Nanobody variants against aspartate 1-decarboxylase

The target is bacterial aspartate 1-decarboxylase, the enzyme that converts aspartate to β-alanine. The site centres on a strand near its C-terminus, together with neighbouring loops and one side of a helix. All structures and binding outcomes here are model predictions, and experiments might show something different.

Target sequence: MQEIMLKSKIHMAKVTDKSINYMGSIGIDTELLEKAGMKPYELVLVADVNNGQRFVTYIIPEEKGSKKIVINGAAARLVEQGDRVIIMAFGMYDSNEYKGPKVIIMNEKNEIVEIKQEGV

Starting nanobody sequence: QVQLVESGGGMVQPGGSLRLSCAASGFTFEDVAMSWVRRAPGKGPEWVSTILLLPTNIYYADSVKGRFTISRDNAKNTLYLQMNSLKPEDTALYYCARKSGTEVKTGEFAYWGQGTQVTVSS

Structure prediction before any mutation:
């Protein structure tokens, strides 16, 4: 049986900018994408810790090392700059293939402080 | 188990240099933030420097900025502290520590080494 499982999670990233008039997306620093194993145009679920909102969007890359997390399009109405968010990518797995998620722990400056590989 | 082993301490004259090393084992070194902490005679622990996972994410205590350089070699599981322009007030037992919280400058550490002694005197 195949199941949709958490592949990777960026925990407590800070929203640095938002633009309602840009095409819907989440812009993420390329260096963070590489560490999290996430790709441009990948589907993500974003949960805002400050207000409880959640939405689905796709990734676009931001300049490597910029520390940017940018919420674009209609989702910009759901967040404020400075909000802390959880960004989750999922994959399709057979139950025997799944080895748990990669979790990227962020500080409030959008720097990675720890990478965890959770087990099942 | 997690092990942190410091080395490279010794006696040096004011203005001299030393390079400390910390050999790490028992965890995925490249995936955690690492710090140097020191304890001078008769004083409590003082945070010195922290290096995060990415090469530009480095922090120093004001007392060592411009003189000390933290670095890491993830291929060798080793943390370094290059100490230049040493002063008598840098005399302390220096510990390598693995961060356990998100605060860069705090003393919240899960694991500590045994320390290596640095003595700066004429």
């Amino acid at each position: 049986m195949q199941e949709i499982m958490l592949k990777s999670k960026i925990h407590m990233a800070k929203v640095t900018d938002k633009s309602i008039n840009y095409m819907g997306s989440i812009g993420i620093d390329t260096e963070l994408l590489e560490k999290a194993g996430m790709k441009p145009y990948e589907l993500v679920l974003v949960a805002d810790v400050n207000n409880g909102q959640r939405f689905v969007t796709y990734i676009i890359p931001e300049e490597k090392g910029s520390k940017k997390i940018v919420i674009n399009g209609a989702a910009a109405r759901l967040v404020e700059q400075g909000d802390r968010v959880i960004i989750m990518a999922f994959g399709m797995y057979d139950s025997n293939e799944y080895k748990g998620p990669k979790v990227i722990i962020m500080n409030e400056k959008n720097e990675i402080v720890e990478i965890k590989q959770e087990g099942v | 188990q997690v092990q942190l082993v410091e080395s490279g301490g010794g006696m040096v004259q004011p203005g001299g240099s030393l390079r400390l090393s910390c050999a790490a084992s028992g965890f995925t070194f490249e995936d955690v933030a690492m710090s140097w902490v020191r304890r001078a005679p008769g004083k409590g622990p003082e945070w010195v420097s922290t290096i995060l996972l990415l090469p530009t994410n480095i922090y120093y205590a004001d007392s060592v900025k411009g003189r000390f350089t933290i670095s890491r070699d993830n291929a060798k599981n080793t943390l370094y502290l290059q100490m230049n322009s040493l002063k008598p007030e840098d005399t302390a037992l220096y510990y390598c520590a693995r961060k356990s919280g998100t605060e860069v400058k705090t003393g919240e550490f899960a694991y500590w080494g045994q320390g290596t002694q640095v003595t700066v005197s004429s």

Residues are numbered sequentially along each chain, not by an antibody scheme. In the starting binder, Asp31 and Ala33 of CDR1 form backbone hydrogen bonds with target Ile115 and Val113, respectively, while Val32 rests against target Glu114. In CDR2, Leu53 lies along target Ile112 to Ile115, Leu54 meets target Glu31, and Leu52, Asn57 and Tyr59 gather around target Glu111. Each design edits the parent sequence, meaning the best binder so far.

The first design is Asn57→Arg. Its predicted binding strength is far lower than that of the parent sequence. The asparagine sits against target Glu111, whereas the variant has no reliable placement. Arginine might seem suited to a glutamate, but target Lys67 is also nearby and may repel it.

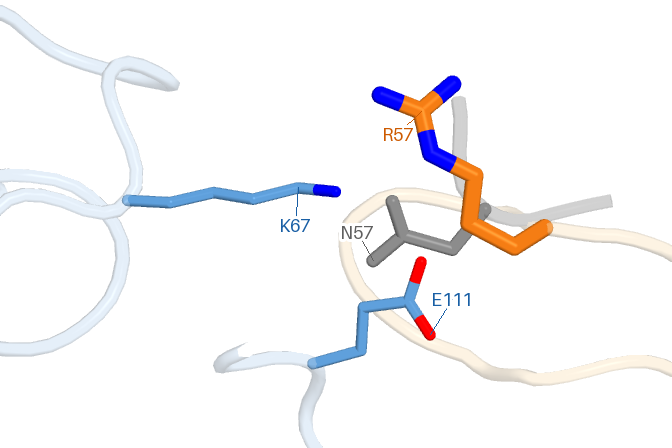
Asn57→Arg near target Lys67 and Glu111, with the old side chain gray, the new one orange and target residues blue. Throughout, dashed lines are the polar contacts of just the one model drawn; the discussion ignores those that don't recur across predictions.

The binder is changed by Val32→Trp and Leu52→Lys. What follows is a large impairment of predicted binding. In the parent, Val32 touches target Glu114 and Leu52 touches target Glu111 and Val113; the variant's position is uncertain. Either the bulky ring or a charge beside the nonpolar target Val113 could be responsible.

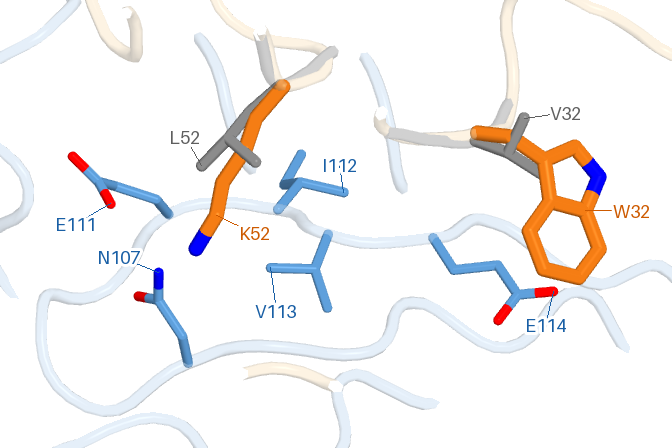
Val32→Trp and Leu52→Lys overlaid on the parent pose, with target Asn107 and Glu111 to Glu114.

Against the target, the design with Pro55→Ile and Asn57→Leu is predicted to perform far worse than the parent sequence. Binder Pro55 has no steady target partner, Asn57 adjoins target Glu111, and no dependable complex emerges after the edits. Removing proline may loosen CDR2, or leucine may suit the charged surroundings poorly.

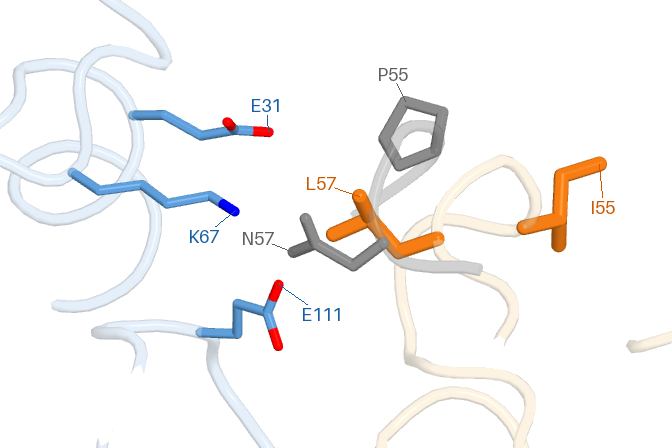
Pro55→Ile and Asn57→Leu with target Glu31, Lys67 and Glu111.

Following Tyr59→Glu, the target is expected to be bound far more weakly than by the parent sequence. The tyrosine hydrogen-bonds to target Glu111, and the variant finds no clear binding position. A charged glutamate cannot donate that bond and probably repels its former partner.

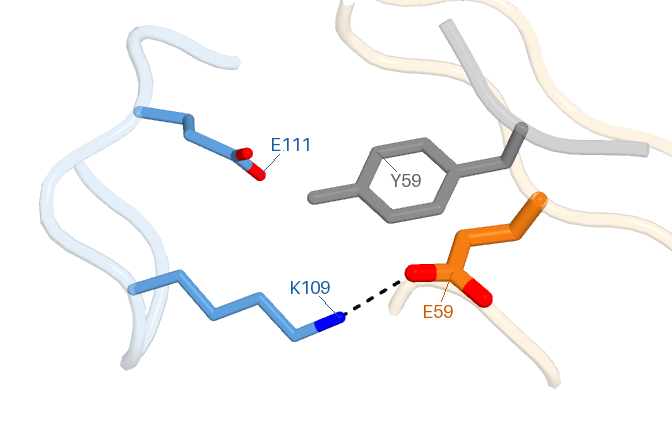
Tyr59→Glu with target Lys109 and Glu111.

Modelled binding strength for Asp31→Asn with Leu52→Lys is far below that of the parent sequence. Binder Asp31 normally meets target Ile115, and Leu52 meets target Glu111 and Val113, but the new contacts cannot be assigned. Lys52 has now appeared in two poor designs, which makes it suspect, although neither isolates it.

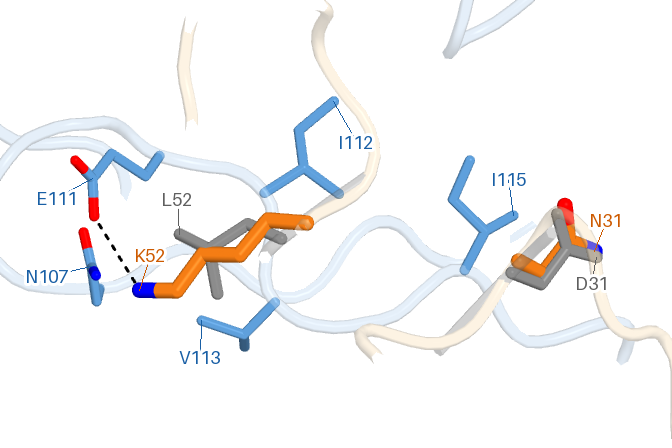
Asp31→Asn and Leu52→Lys with target Asn107, Glu111, Ile112, Val113 and Ile115.

The next edits are Asp31→Lys and Leu54→Val. Computed binding is severely impaired. The original residues touch target Ile115 and target Glu31, respectively, and the variant cannot be placed with confidence. Valine may fall short of the target helix, but its effect cannot be separated from the charge reversal.

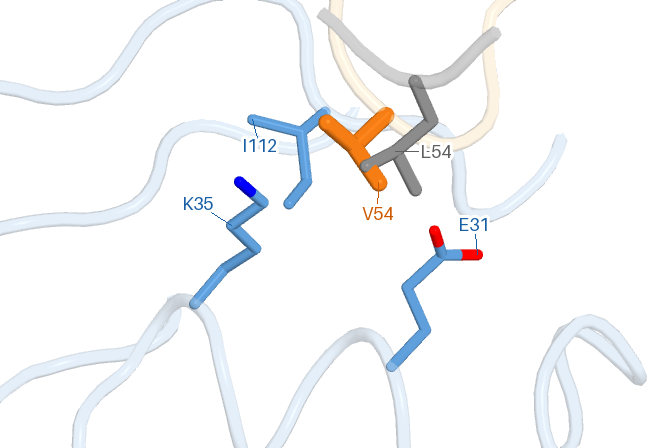
Leu54→Val with target Glu31, Lys35 and Ile112.

The Leu54→Tyr design performs far worse than the parent sequence in the prediction. Leucine leans on Glu31 in the target helix, while tyrosine leaves the complex poorly defined. This single edit suggests that a large, polar aromatic fits the position less well than an aliphatic side chain.

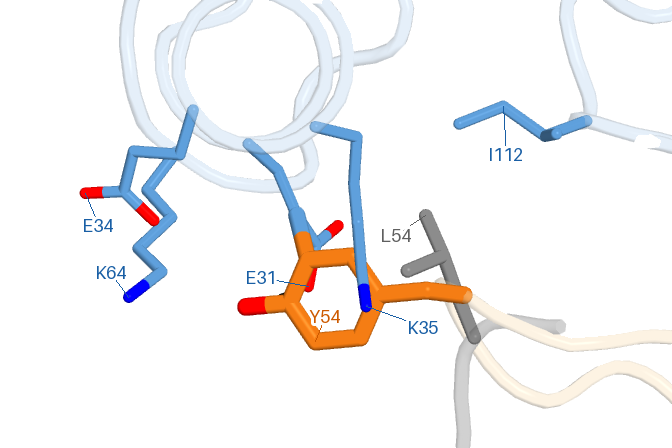
Leu54→Tyr with target Glu31, Glu34, Lys35, Lys64 and Ile112.

After Leu53→Phe and Tyr59→Asn, the target is predicted to be held much less well than by the parent sequence. No trustworthy arrangement replaces the parent's contacts, Leu53 along the target strand and Tyr59 at target Glu111. Phenylalanine may crowd the strand, and asparagine may be too short to keep the hydrogen bond.

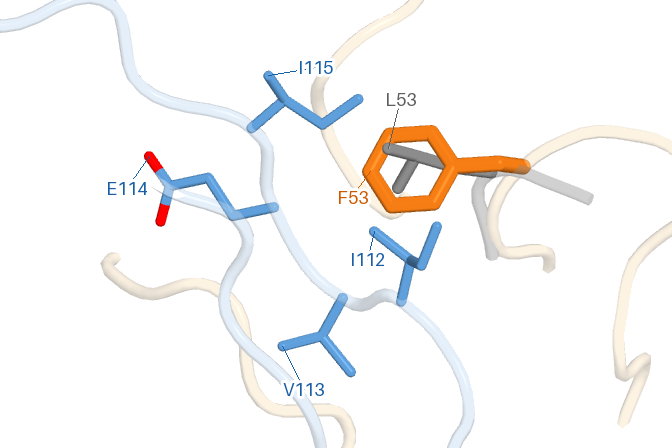
Leu53→Phe overlaid on the parent pose, with target Ile112 to Ile115.

For Asp31→Pro with Tyr59→Phe, computed binding strength is far lower than for the parent sequence. The binding geometry is unresolved, but both edits remove a hydrogen-bond donor. Proline lacks a backbone NH and could disturb pairing with target Ile115, while phenylalanine lacks the hydroxyl for target Glu111.

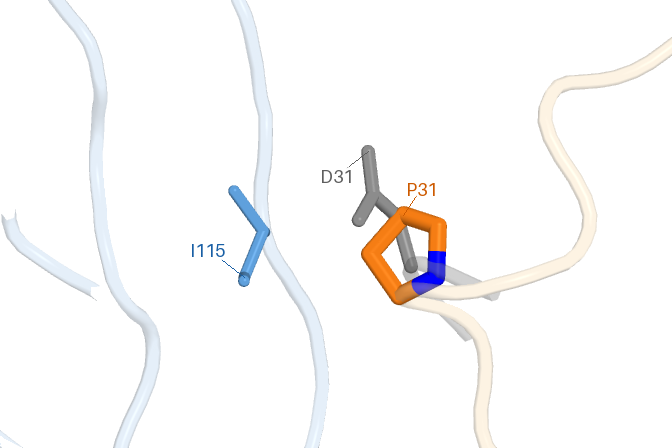
Asp31→Pro overlaid on the parent pose, with target Ile115.

The binder is changed by Pro55→Tyr. The predicted result is weaker binding. Proline makes no lasting target contact and the variant has no settled placement, so contacts do not explain the loss. A role in shaping CDR2 would fit both replacements tried here.

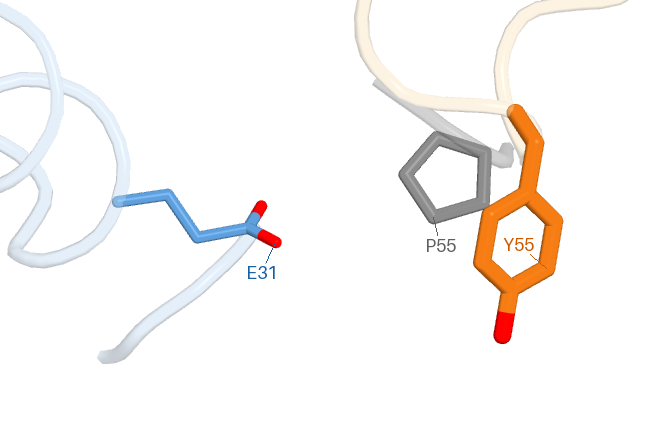
Pro55→Tyr with target Glu31.

Against the target, the Leu53→Val design is predicted to perform far better than the parent sequence. Valine keeps leucine's contacts with target Ile112 to Ile115 and adds a backbone-to-backbone hydrogen bond with Ile112. Binder Leu54 now touches that isoleucine too. The shorter, β-branched side chain favors an extended backbone and plausibly lets the chains draw closer. This design becomes the parent sequence.

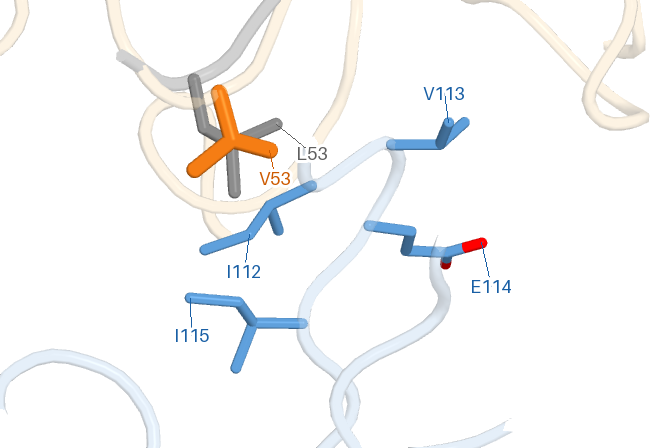
Leu53→Val with target Ile112, Val113, Glu114 and Ile115.

Following Val53→Asn and Arg98→Thr, the target is expected to be bound far worse than by the parent sequence. In the parent, Val53 lies against the target strand and Arg98 of CDR3 forms a salt bridge with target Glu114. The variant lacks a convincing bound structure, which could reflect a polar group in place of valine, the missing positive charge, or both.

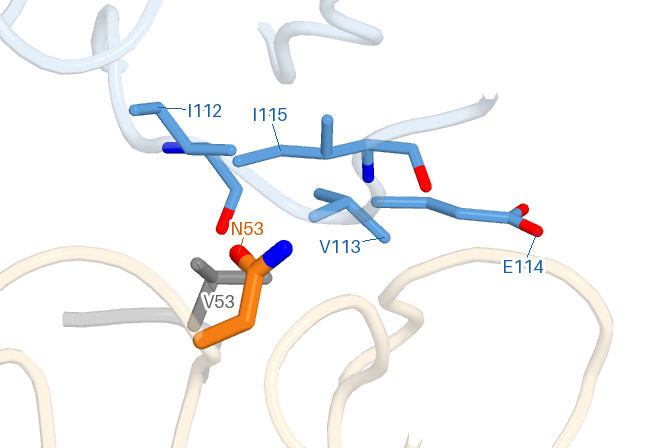
Val53→Asn overlaid on the parent pose, with target Ile112 to Ile115.

Predicted binding strength for Asn57→Arg with Tyr59→Val falls far below that of the parent sequence. Both original residues engage target Glu111, and where their replacements sit is uncertain. Arginine was already unfavorable alone, and valine offers no side-chain hydrogen bond, so both may contribute.

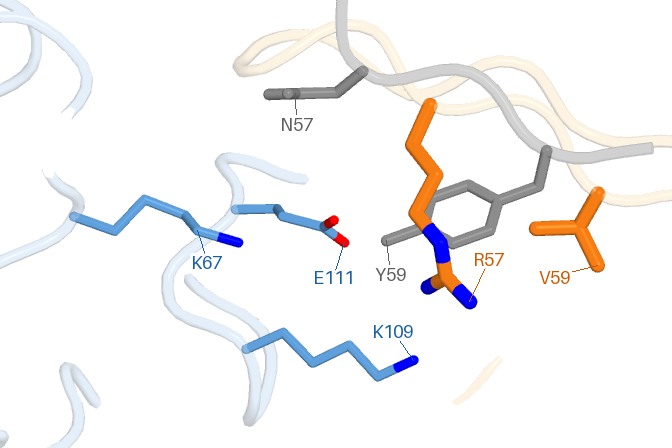
Asn57→Arg and Tyr59→Val with target Lys67, Lys109 and Glu111.

The binder receives Leu54→Tyr and Arg98→Tyr. A large impairment of modelled binding follows. Tyr54 keeps leucine's contacts with target Glu31 and Lys35 and hydrogen-bonds to the Glu31 backbone, but no longer touches target Ile112. Tyr98 gives up the salt bridge without finding a steady partner, and binder Val53 loses target Ile115. New hydrogen bonds join binder Tyr59 to target Lys109, and binder Ser100 and Gly101 to target Glu114. These apparently cannot make up for the lost nonpolar contacts and charge pairing.

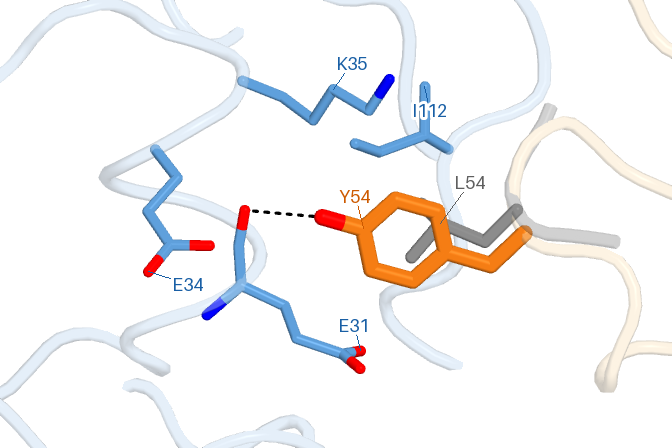
Leu54→Tyr with target Glu31, Glu34, Lys35 and Ile112.

The design with Asn57→Asp and Ala110→Asp is predicted to perform better than the parent sequence. Binder Asp57 stays against target Glu111, now a like charge, and gains a salt bridge with target Lys67. Binder position 110 in CDR3 has no steady target contact before or after, and Val32 loses touch with target Glu114. The salt bridge may outweigh the repulsion, although neither edit is tested alone. Both are carried forward.

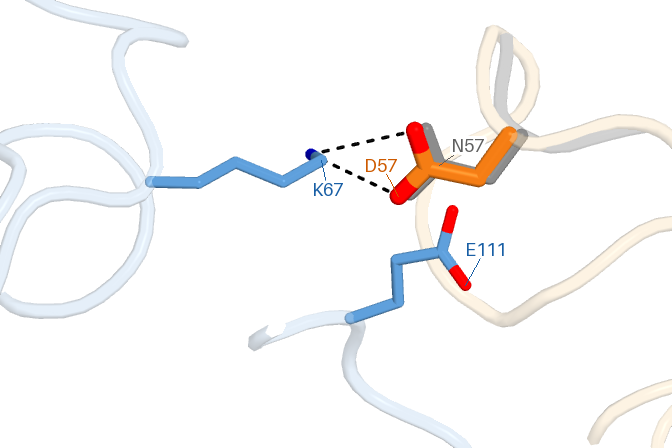
Asn57→Asp with target Lys67 and Glu111.

The best design overall combines Leu53→Val, Asn57→Asp and Ala110→Asp. Its predicted binding is far better than that of the start, and its interface is modelled with confidence.

Final nanobody sequence: QVQLVESGGGMVQPGGSLRLSCAASGFTFEDVAMSWVRRAPGKGPEWVSTILVLPTDIYYADSVKGRFTISRDNAKNTLYLQMNSLKPEDTALYYCARKSGTEVKTGEFDYWGQGTQVTVSS

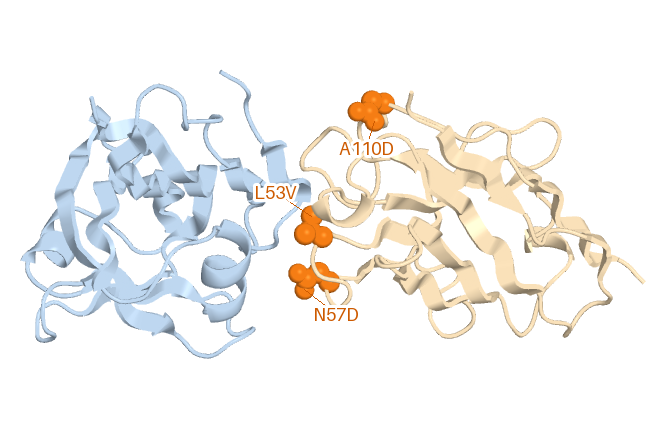
The final complex, with the target pale blue, the binder pale orange and side chains that differ from the start as orange spheres.

The predictions favor a binder that pairs its backbone with the target's, through binder positions 31, 33 and 53 facing target Ile115, Val113 and Ile112. The clearest preference is for compact, nonpolar valine at binder position 53. Around it, they favor leucine at 54 spanning the target helix and Ile112, leucine at 52 beside target Glu111, tyrosine at 59 donating a hydrogen bond to that glutamate, and proline at 55. Aspartate at 57, facing target Lys67, and retention of Arg98 also look favorable, though the evidence for these and for Leu52 comes only from paired edits.

Single edits argue against tyrosine at binder position 54 or 55, arginine at 57 and glutamate at 59. Paired edits cast more tentative doubt on lysine at 52, phenylalanine or asparagine at 53, and proline at 31. Overall, the predictions favor a close backbone fit with modest aliphatic side chains, and charges that suit all their target neighbours on balance.